# Swaps in a minibinder against a cytochrome c domain-containing protein

The target is a bacterial cytochrome c domain-containing protein, or possibly one domain of it.

Target sequence: MKKTAIAVIALTLFAAAGTSLRAGEAAKSAAELEKEKAMKEPFANDLGPDKLDVSAYPKEAQEGYKALQAKCTVCHTASRPLNSQFVEADGKDAGARDANAAKMMKEDADYAKSKFVWQLEGGIWQRYVKRMMNKPGCTVTKDDGKKIWTFLAHDSRARKTGANKASWKAHREKLLADFKAKFPKRYEELYAEKH

Starting binder: MTKEEIKERLAEILRELYEEYAEENGDSDGVFGAFFAEVYIMDTSDFDEEVREFFEEHKDELLDIVWDSDLQTLEEILEAFFEEI

Predicted complex (target, then binder):
């Protein structure tokens, strides 16, 4: 009975010590952890421009761009979304995306070679903006998210498709070459063709 | 024009615009999503004045429906939109 009272006191001390240890770890916010990860694990996108001349875009798309610059850059550079080329096929669910990827692998020589999706990315951007909005520390409101989505979808069509596909492909190829030169081990991890 | 006539005319316009958009950009889930993201910012100078005013008044609600729902077709989106307004 007396030794049991000592064990109760020791349990209290362990709880207090555990609380102090967790407080030290809790000093890093989720946004800070995401930024540290982004700084240590670069992508070829990060080597691209962090600004875009949007003066010719519709007003609401310009508002989306401003929101992206102000709020999405807390966790990563603006270069990351502005120079993104998705390798994920679009689709309403995982099964549809897998089916579309299999079809593109067979039918699209650019996809089969590079794994880059050359289609418009409206649905992909919607999902990514919603995912970003759900991250701890994100300040993007629903209204901001819709405007960011509008900007990203418009910008994808303006720069990545139709008459601009070849120019965008060359831009992405240059980023990959520069990335290979600057981060050869990281390039091998992310982009090198696997046997 | 009655409100119902305006809605029917707007639906015709959006269907025609989507067909042109899909023909120009391909017919995929990504093109479907991109159309609605861009419908919010599209040039409406060619719309009949009453239809244009109605669309501009309600286009935020259209974008909300696309943003908030799992609806997968233009007709499902239009039906939900016109039921809301």
């Amino acid at each position: 009975m007396k030794k049991t009272a000592i064990a109760v006191i020791a349990l209290t001390l362990f709880a207090a010590a555990g609380t102090s240890l967790r407080a030290g770890e809790a000093a890093k916010s989720a946004a800070e952890l995401e930024k540290e990860k982004a700084m240590k694990e670069p992508f070829a996108n990060d080597l691209g421009p962090d600004k875009l001349d949007v003066s010719a875009y519709p007003k609401e798309a310009q508002e989306g761009y401003k929101a992206l610059q102000a709020k999405c850059t807390v966790c990563h550079t603006a270069s990351r979304p502005l120079n993104s080329q998705f390798v994920e096929a679009d689709g309403k669910d995982a099964g549809a995306r897998d089916a579309n990827a299999a079809k593109m692998m067979k039918e699209d020589a650019d996809y089969a070679k590079s794994k880059f999706v050359w289609q418009l990315e409206g649905g992909i951007w919607q999902r990514y903006v919603k995912r970003m909005m759900n991250k701890p520390g994100c300040t993007v409101t629903k209204d901001d998210g819709k405007k960011i989505w509008t900007f990203l979808a418009h910008d994808s069509r303006a720069r990545k498709t139709g008459a601009n596909k070849a120019s965008w492909k060359a831009h992405r190829e240059k980023l990959l070459a520069d990335f290979k030169a600057k981060f050869p081990k990281r390039y091998e991890e992310l982009y090198a063709e696997k046997h | 024009m009655t409100k119902e006539e305006i809605k029917e005319r707007l639906a015709e316009i959006l269907r025609e615009l989507y067909e042109e958009y899909a023909e120009e950009n391909g017919d995929s889930d990504g093109v479907f999503g991109a159309f609605f993201a861009e419908v919010y910012i599209m040039d409406t100078s060619d719309f009949d004045e009453e239809v244009r005013e109605f669309f501009e008044e309600h286009k935020d609600e259209l974008l909300d429906i696309v943003w908030d729902s799992d609806l997968q077709t233009l007709e499902e989106i239009l039906e939900a939109f016109f039921e809301e307004i």

All structures and outcomes here are computed from a model and, though plausible, have not been checked by measurement.

## Candidate 1: A34L/L63I

Binder A34, in helix 2, rests on target L120, and L63, in helix 3, on target K146 and W149. The modelled interface deteriorates. L34 meets target G122 and A153 instead, I63 loses W149, and binder G30 loses its backbone hydrogen bond to G122. Crowding at 34 or thinner packing at 63 could be responsible.

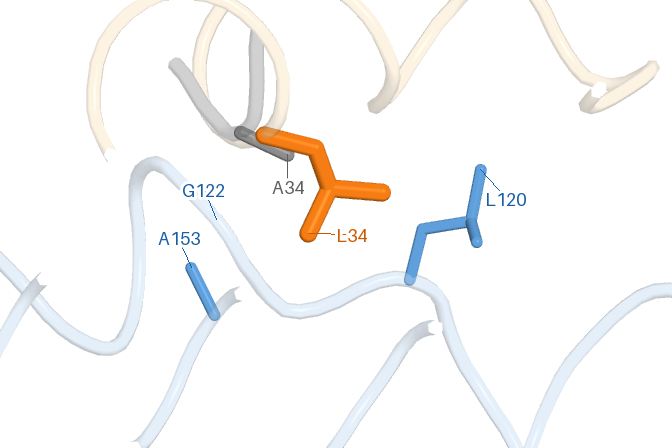
A34L near target L120, G122 and A153, with the old side chain gray, the new one orange and target residues blue. In every panel, a dashed line is a polar contact in that particular model; the text counts only contacts that most of the models share.

## Candidate 2: V31M/W67Y

Binder V31, in helix 2, touches target L120. W67, in helix 3, nestles among target Q126, V129, K130, M133, K142, G145, K146 and W149. Computed binding goes down sharply, and the binder cannot be placed reliably. Tyrosine may fill the tryptophan pocket poorly, though V31M could contribute.

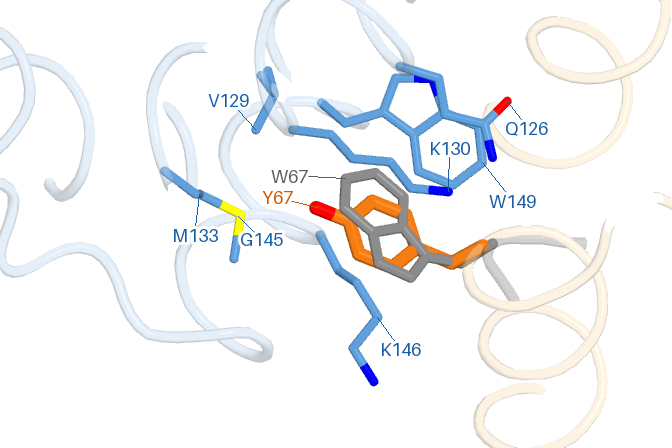
W67Y among target residues including V129, M133 and W149.

## Candidate 3: K59F/W67H

Binder K59, in helix 3, forms a salt bridge with target E60, while W67 occupies the pocket. This pair comes out far behind in the prediction. There is no dependable pose to inspect, but removing a charge pair and putting a smaller, more polar ring in the pocket are both plausible costs.

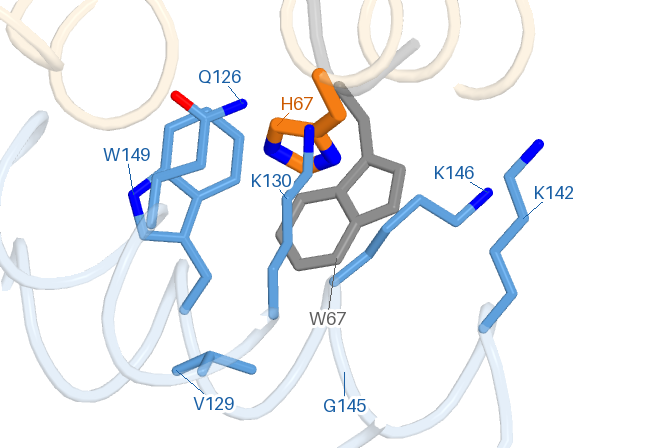
W67H laid onto the parent's pose, near target V129, K130 and W149.

## Candidate 4: Y21F/A34S

Binder Y21, in helix 1, and A34 both lean on target L120. The modelled interface improves greatly. Both new residues keep that contact, F21 also reaches target R157, and the S34 hydroxyl hydrogen-bonds to the backbone of target G122, which loses its bond to binder G30. A small polar side chain seems to suit this spot, although neither swap is tested alone. This candidate becomes the parent sequence.

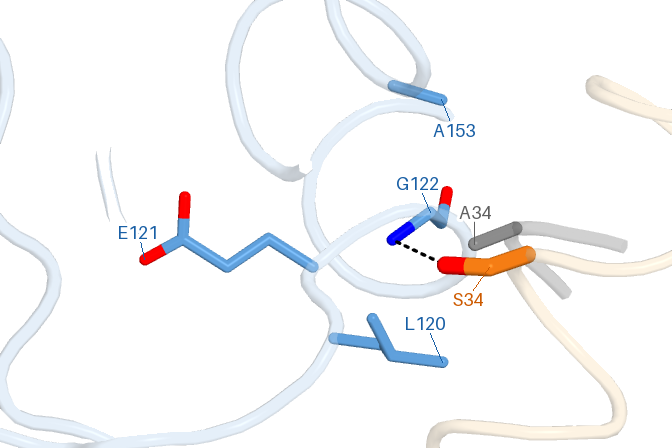
A34S beside target L120, E121, G122 and A153.

## Candidate 5: E38W

In helix 2, binder E38 hydrogen-bonds to target H154 and forms a salt bridge with R157. The swap is predicted to weaken binding. W38 only grazes R157, and binder D29 leaves target G91. The neutral ring apparently cannot make up for the carboxylate's polar contacts.

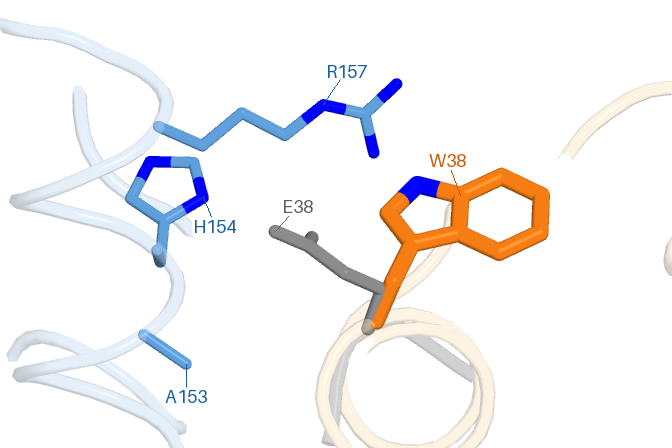
E38W beside target A153, H154 and R157.

## Candidate 6: N25L/L63Y

Binder N25, in helix 1, touches target L120, and L63 lies against target K146, W149 and T150. Computed binding goes down. L25 adds target R157, and Y63 hydrogen-bonds to T150 and the K146 backbone. However, binder F21 loses its packing against L120, as does E38 against R157, which may outweigh the new bonds.

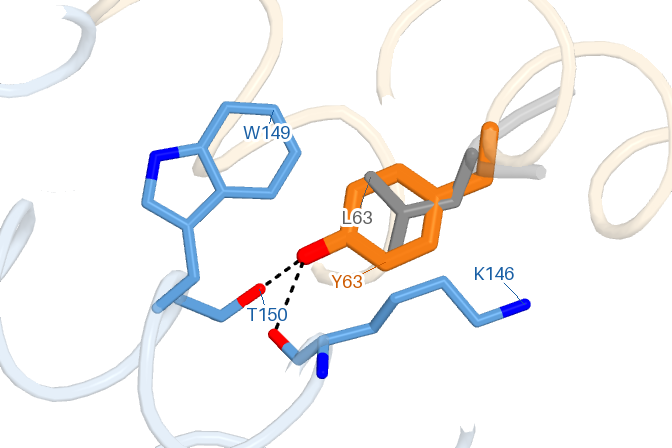
L63Y against target K146, W149 and T150.

## Candidate 7: K59R/D64L

Binder K59 and D64, both in helix 3, form salt bridges with target E60 and K146, respectively. The modelled interface deteriorates severely. R59 keeps the charge but scarcely meets E60, while L64 lies against target K142 and K146 with no charge to offer. Losing the bridges is the likely cause.

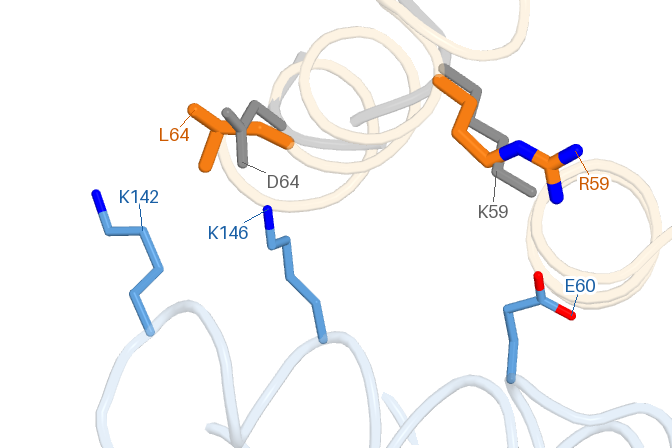
K59R/D64L with target E60, K142 and K146.

## Candidate 8: W67F/I77F

Binder W67 fills the target pocket, whereas I77, in helix 4, has no lasting target contact. The candidate comes out behind in the prediction. F67 touches the same pocket residues and F77 stays off the interface, though binder L63 loses target T150. The contacts explain little here; the smaller ring may fit less snugly, or F77 may disturb the binder's fold.

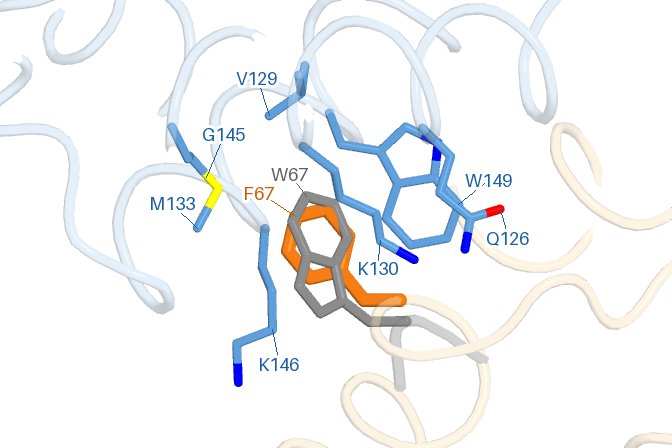
W67F among target residues including V129, M133 and W149.

## Candidate 9: N25F

Binder N25 sits against target L120. Computed binding is essentially unchanged. F25 keeps L120 and adds target R157, so extra nonpolar surface here seems to bring little. The parent sequence retains N25.

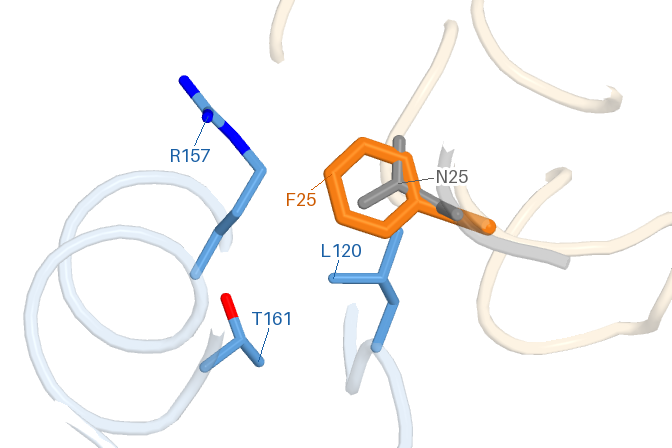
N25F near target L120, R157 and T161.

## Candidate 10: G33L

Binder G33, in helix 2, only brushes target G122, G123 and W149. The swap is predicted to strengthen binding. L33 settles against G123 and W149, although binder V66 loses its contacts with target Q126 and W149. Leucine probably fills a gap and may also steady the helix. G33L joins the parent sequence.

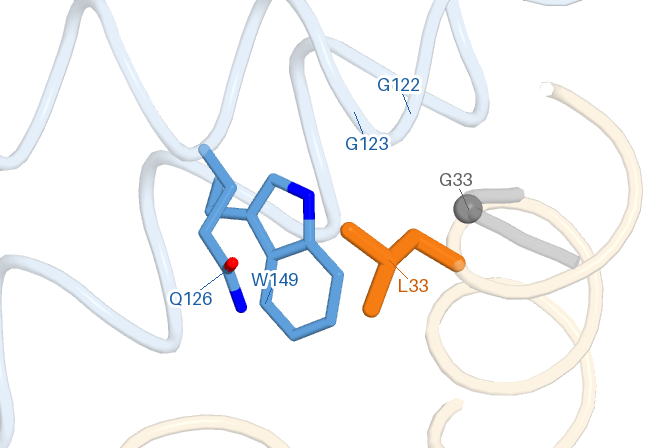
G33L near target G122, G123, Q126 and W149.

## Candidate 11: K59L/Q72R

Binder K59 pairs with target E60, and Q72, in a binder loop, touches target K92. The prediction comes out about level, and neither swap is kept. L59 loses the bridge and R72 merely skims target Q126. New contacts elsewhere, including a hydrogen bond from binder S28 to target D90, may compensate. The E60 bridge thus appears dispensable, at least here.

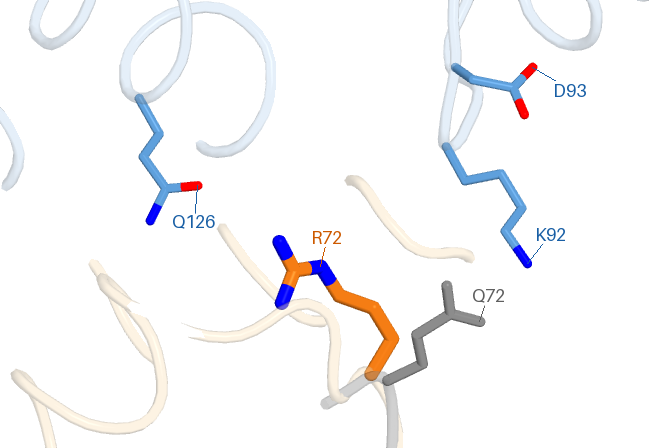
Q72R near target K92, D93 and Q126.

## Candidate 12: D29L/L33M

Binder D29, at the start of helix 2, touches target G91 and K92, while L33 covers target G123 and W149. Computed binding goes down steeply. L29 finds no stable partner, and M33 makes only glancing contact. Leucine may be a poor match for this polar target loop, and flexible methionine may fill the gap less well.

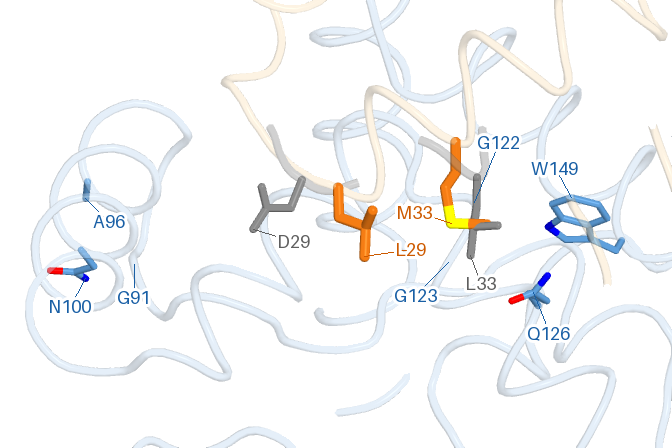
D29L/L33M with target residues including G91, G123 and W149.

## Candidate 13: Y40M/W67E

Binder Y40, in helix 2, lies on target E60 and T150, and W67 sits in the pocket. The pair is predicted to weaken binding greatly, and no trustworthy pose emerges. A carboxylate would probably be costly to bury beside target V129, M133 and W149, though the share due to Y40M is unknown.

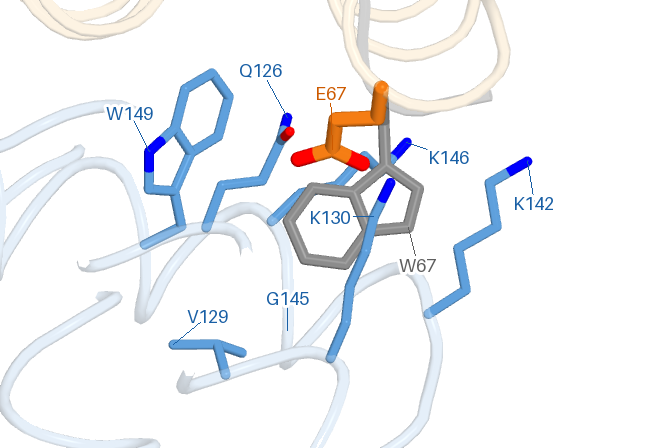
W67E laid onto the parent's pose, near target V129, K146 and W149.

## Candidate 14: G30D/S34T

Binder G30, early in helix 2, lightly touches target D90 and L120. S34 contacts L120 and bonds to the target's G122 backbone. The modelled interface improves. T34 preserves serine's contacts, while D30 nestles against target D90, L120, E121 and I124 and hydrogen-bonds to the backbone of G123 and I124. These bonds plausibly outweigh repulsion from D90, although T34 may also help. Both swaps enter the parent sequence.

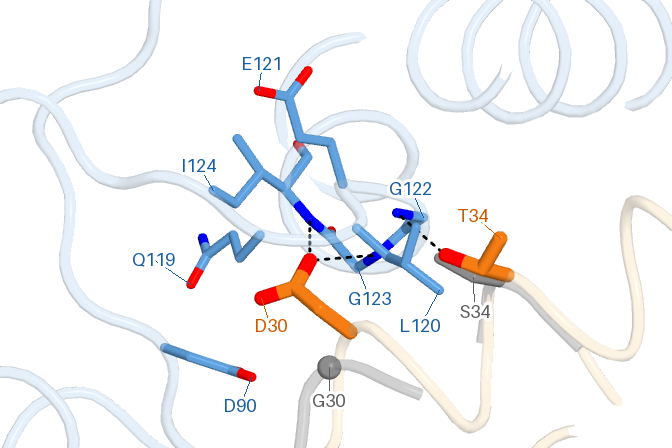
G30D/S34T beside target D90 and the stretch from Q119 to I124.

## Candidate 15: N25I/A37F

Binder N25 touches target L120, and A37, in helix 2, sits against target W149 and T150. This candidate falls far behind in the prediction. I25 keeps L120 and F37 adds target G122 and A153, but binder F21, D30 and L33 each lose contact with a target partner. The bulky ring may wedge the surfaces apart.

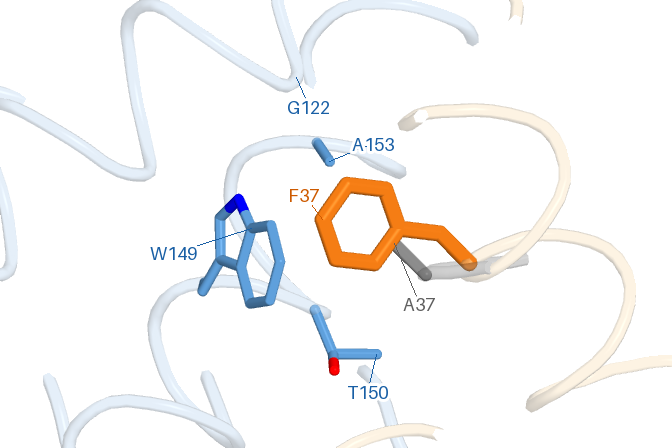
A37F against target G122, W149, T150 and A153.

## Candidate 16: S28F/A37F

Binder S28, in a loop, hydrogen-bonds to target D90, and A37 faces target W149 and T150. The modelled interface deteriorates drastically, leaving the binder's placement uncertain. Phenylalanine lacks serine's hydroxyl, and the repeated setback with A37F suggests little room at 37, though that swap is never isolated.

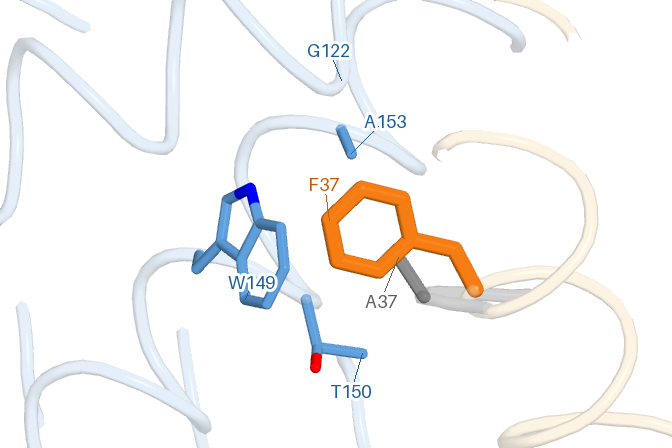
A37F with target G122, W149, T150 and A153.

## Candidate 17: L33F/I41L

Binder L33 now rests on target G122 and G123, and I41, farther along helix 2, on target P58, E60 and H154. Computed binding holds about steady. F33 adds target Q126 and W149, and L41 adds target A61 and T150. The wider contact brings no evident gain, perhaps because both sites are adequately filled. The parent sequence stays as it is.

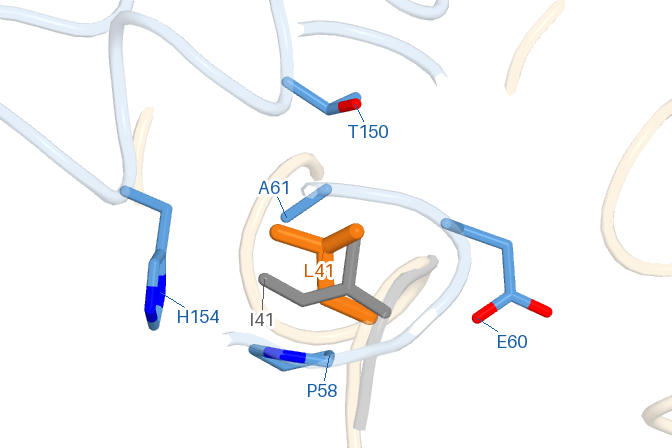
I41L near target P58, E60, A61, T150 and H154.

## Candidate 18: D29V

Binder D29 now forms a salt bridge with target R127, touches K92 and lies near the like-charged D90. The swap is predicted to weaken binding substantially. V29 has no persistent contact, the binder shifts, and its S28 loses the hydrogen bond to D90. As with D29L, the result suggests that aspartate helps hold this end of helix 2 in place.

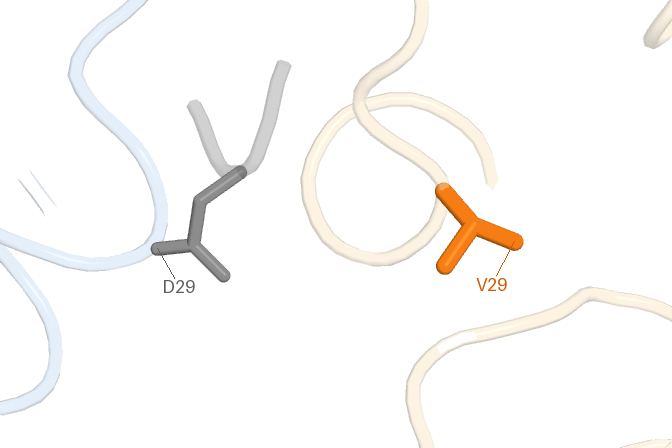
D29V with the old binder laid onto the new pose and no target residue near enough to draw.

## The resulting design

Candidate 14 is the best overall. It carries Y21F/G30D/G33L/A34T relative to the start, comes out far ahead of it in the prediction, and has a confidently modelled interface.

Final binder: MTKEEIKERLAEILRELYEEFAEENGDSDDVFLTFFAEVYIMDTSDFDEEVREFFEEHKDELLDIVWDSDLQTLEEILEAFFEEI

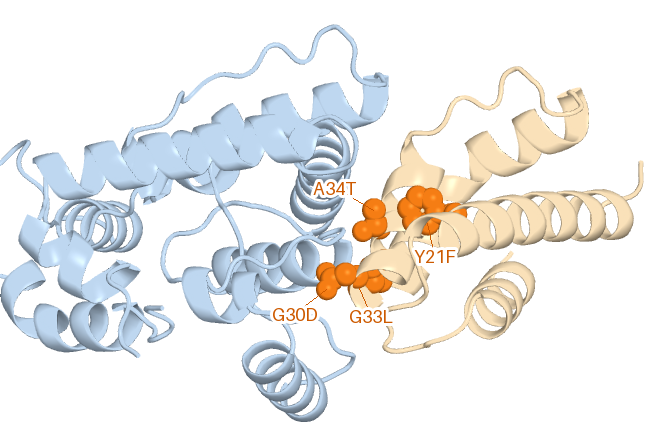
The whole final complex, with the target pale blue, the binder pale orange and side chains that differ from the start as orange spheres.

## What this target wants from a binder

The predictions favor tryptophan at binder position 67, in the pocket lined by target V129, M133 and W149. Every replacement fares worse, although each comes with another swap.

Along target L120 to I124, they favor aspartate at binder 30 and a small hydroxyl-bearing residue at 34, both bonding to the target's backbone, with phenylalanine at 21. These preferences come from paired swaps. Leucine at 33 helps on its own, and sizeable nonpolar residues suit both 33 and 41.

Acidic residues are favored at binder 29, 38 and 64, opposite target R127, R157 and K146, while the charge at 59 seems less important. The predictions argue against making those acids hydrophobic and, more tentatively, against adding bulk at 34 or 37 or replacing L63. Extra contacts tend not to help when they displace existing ones.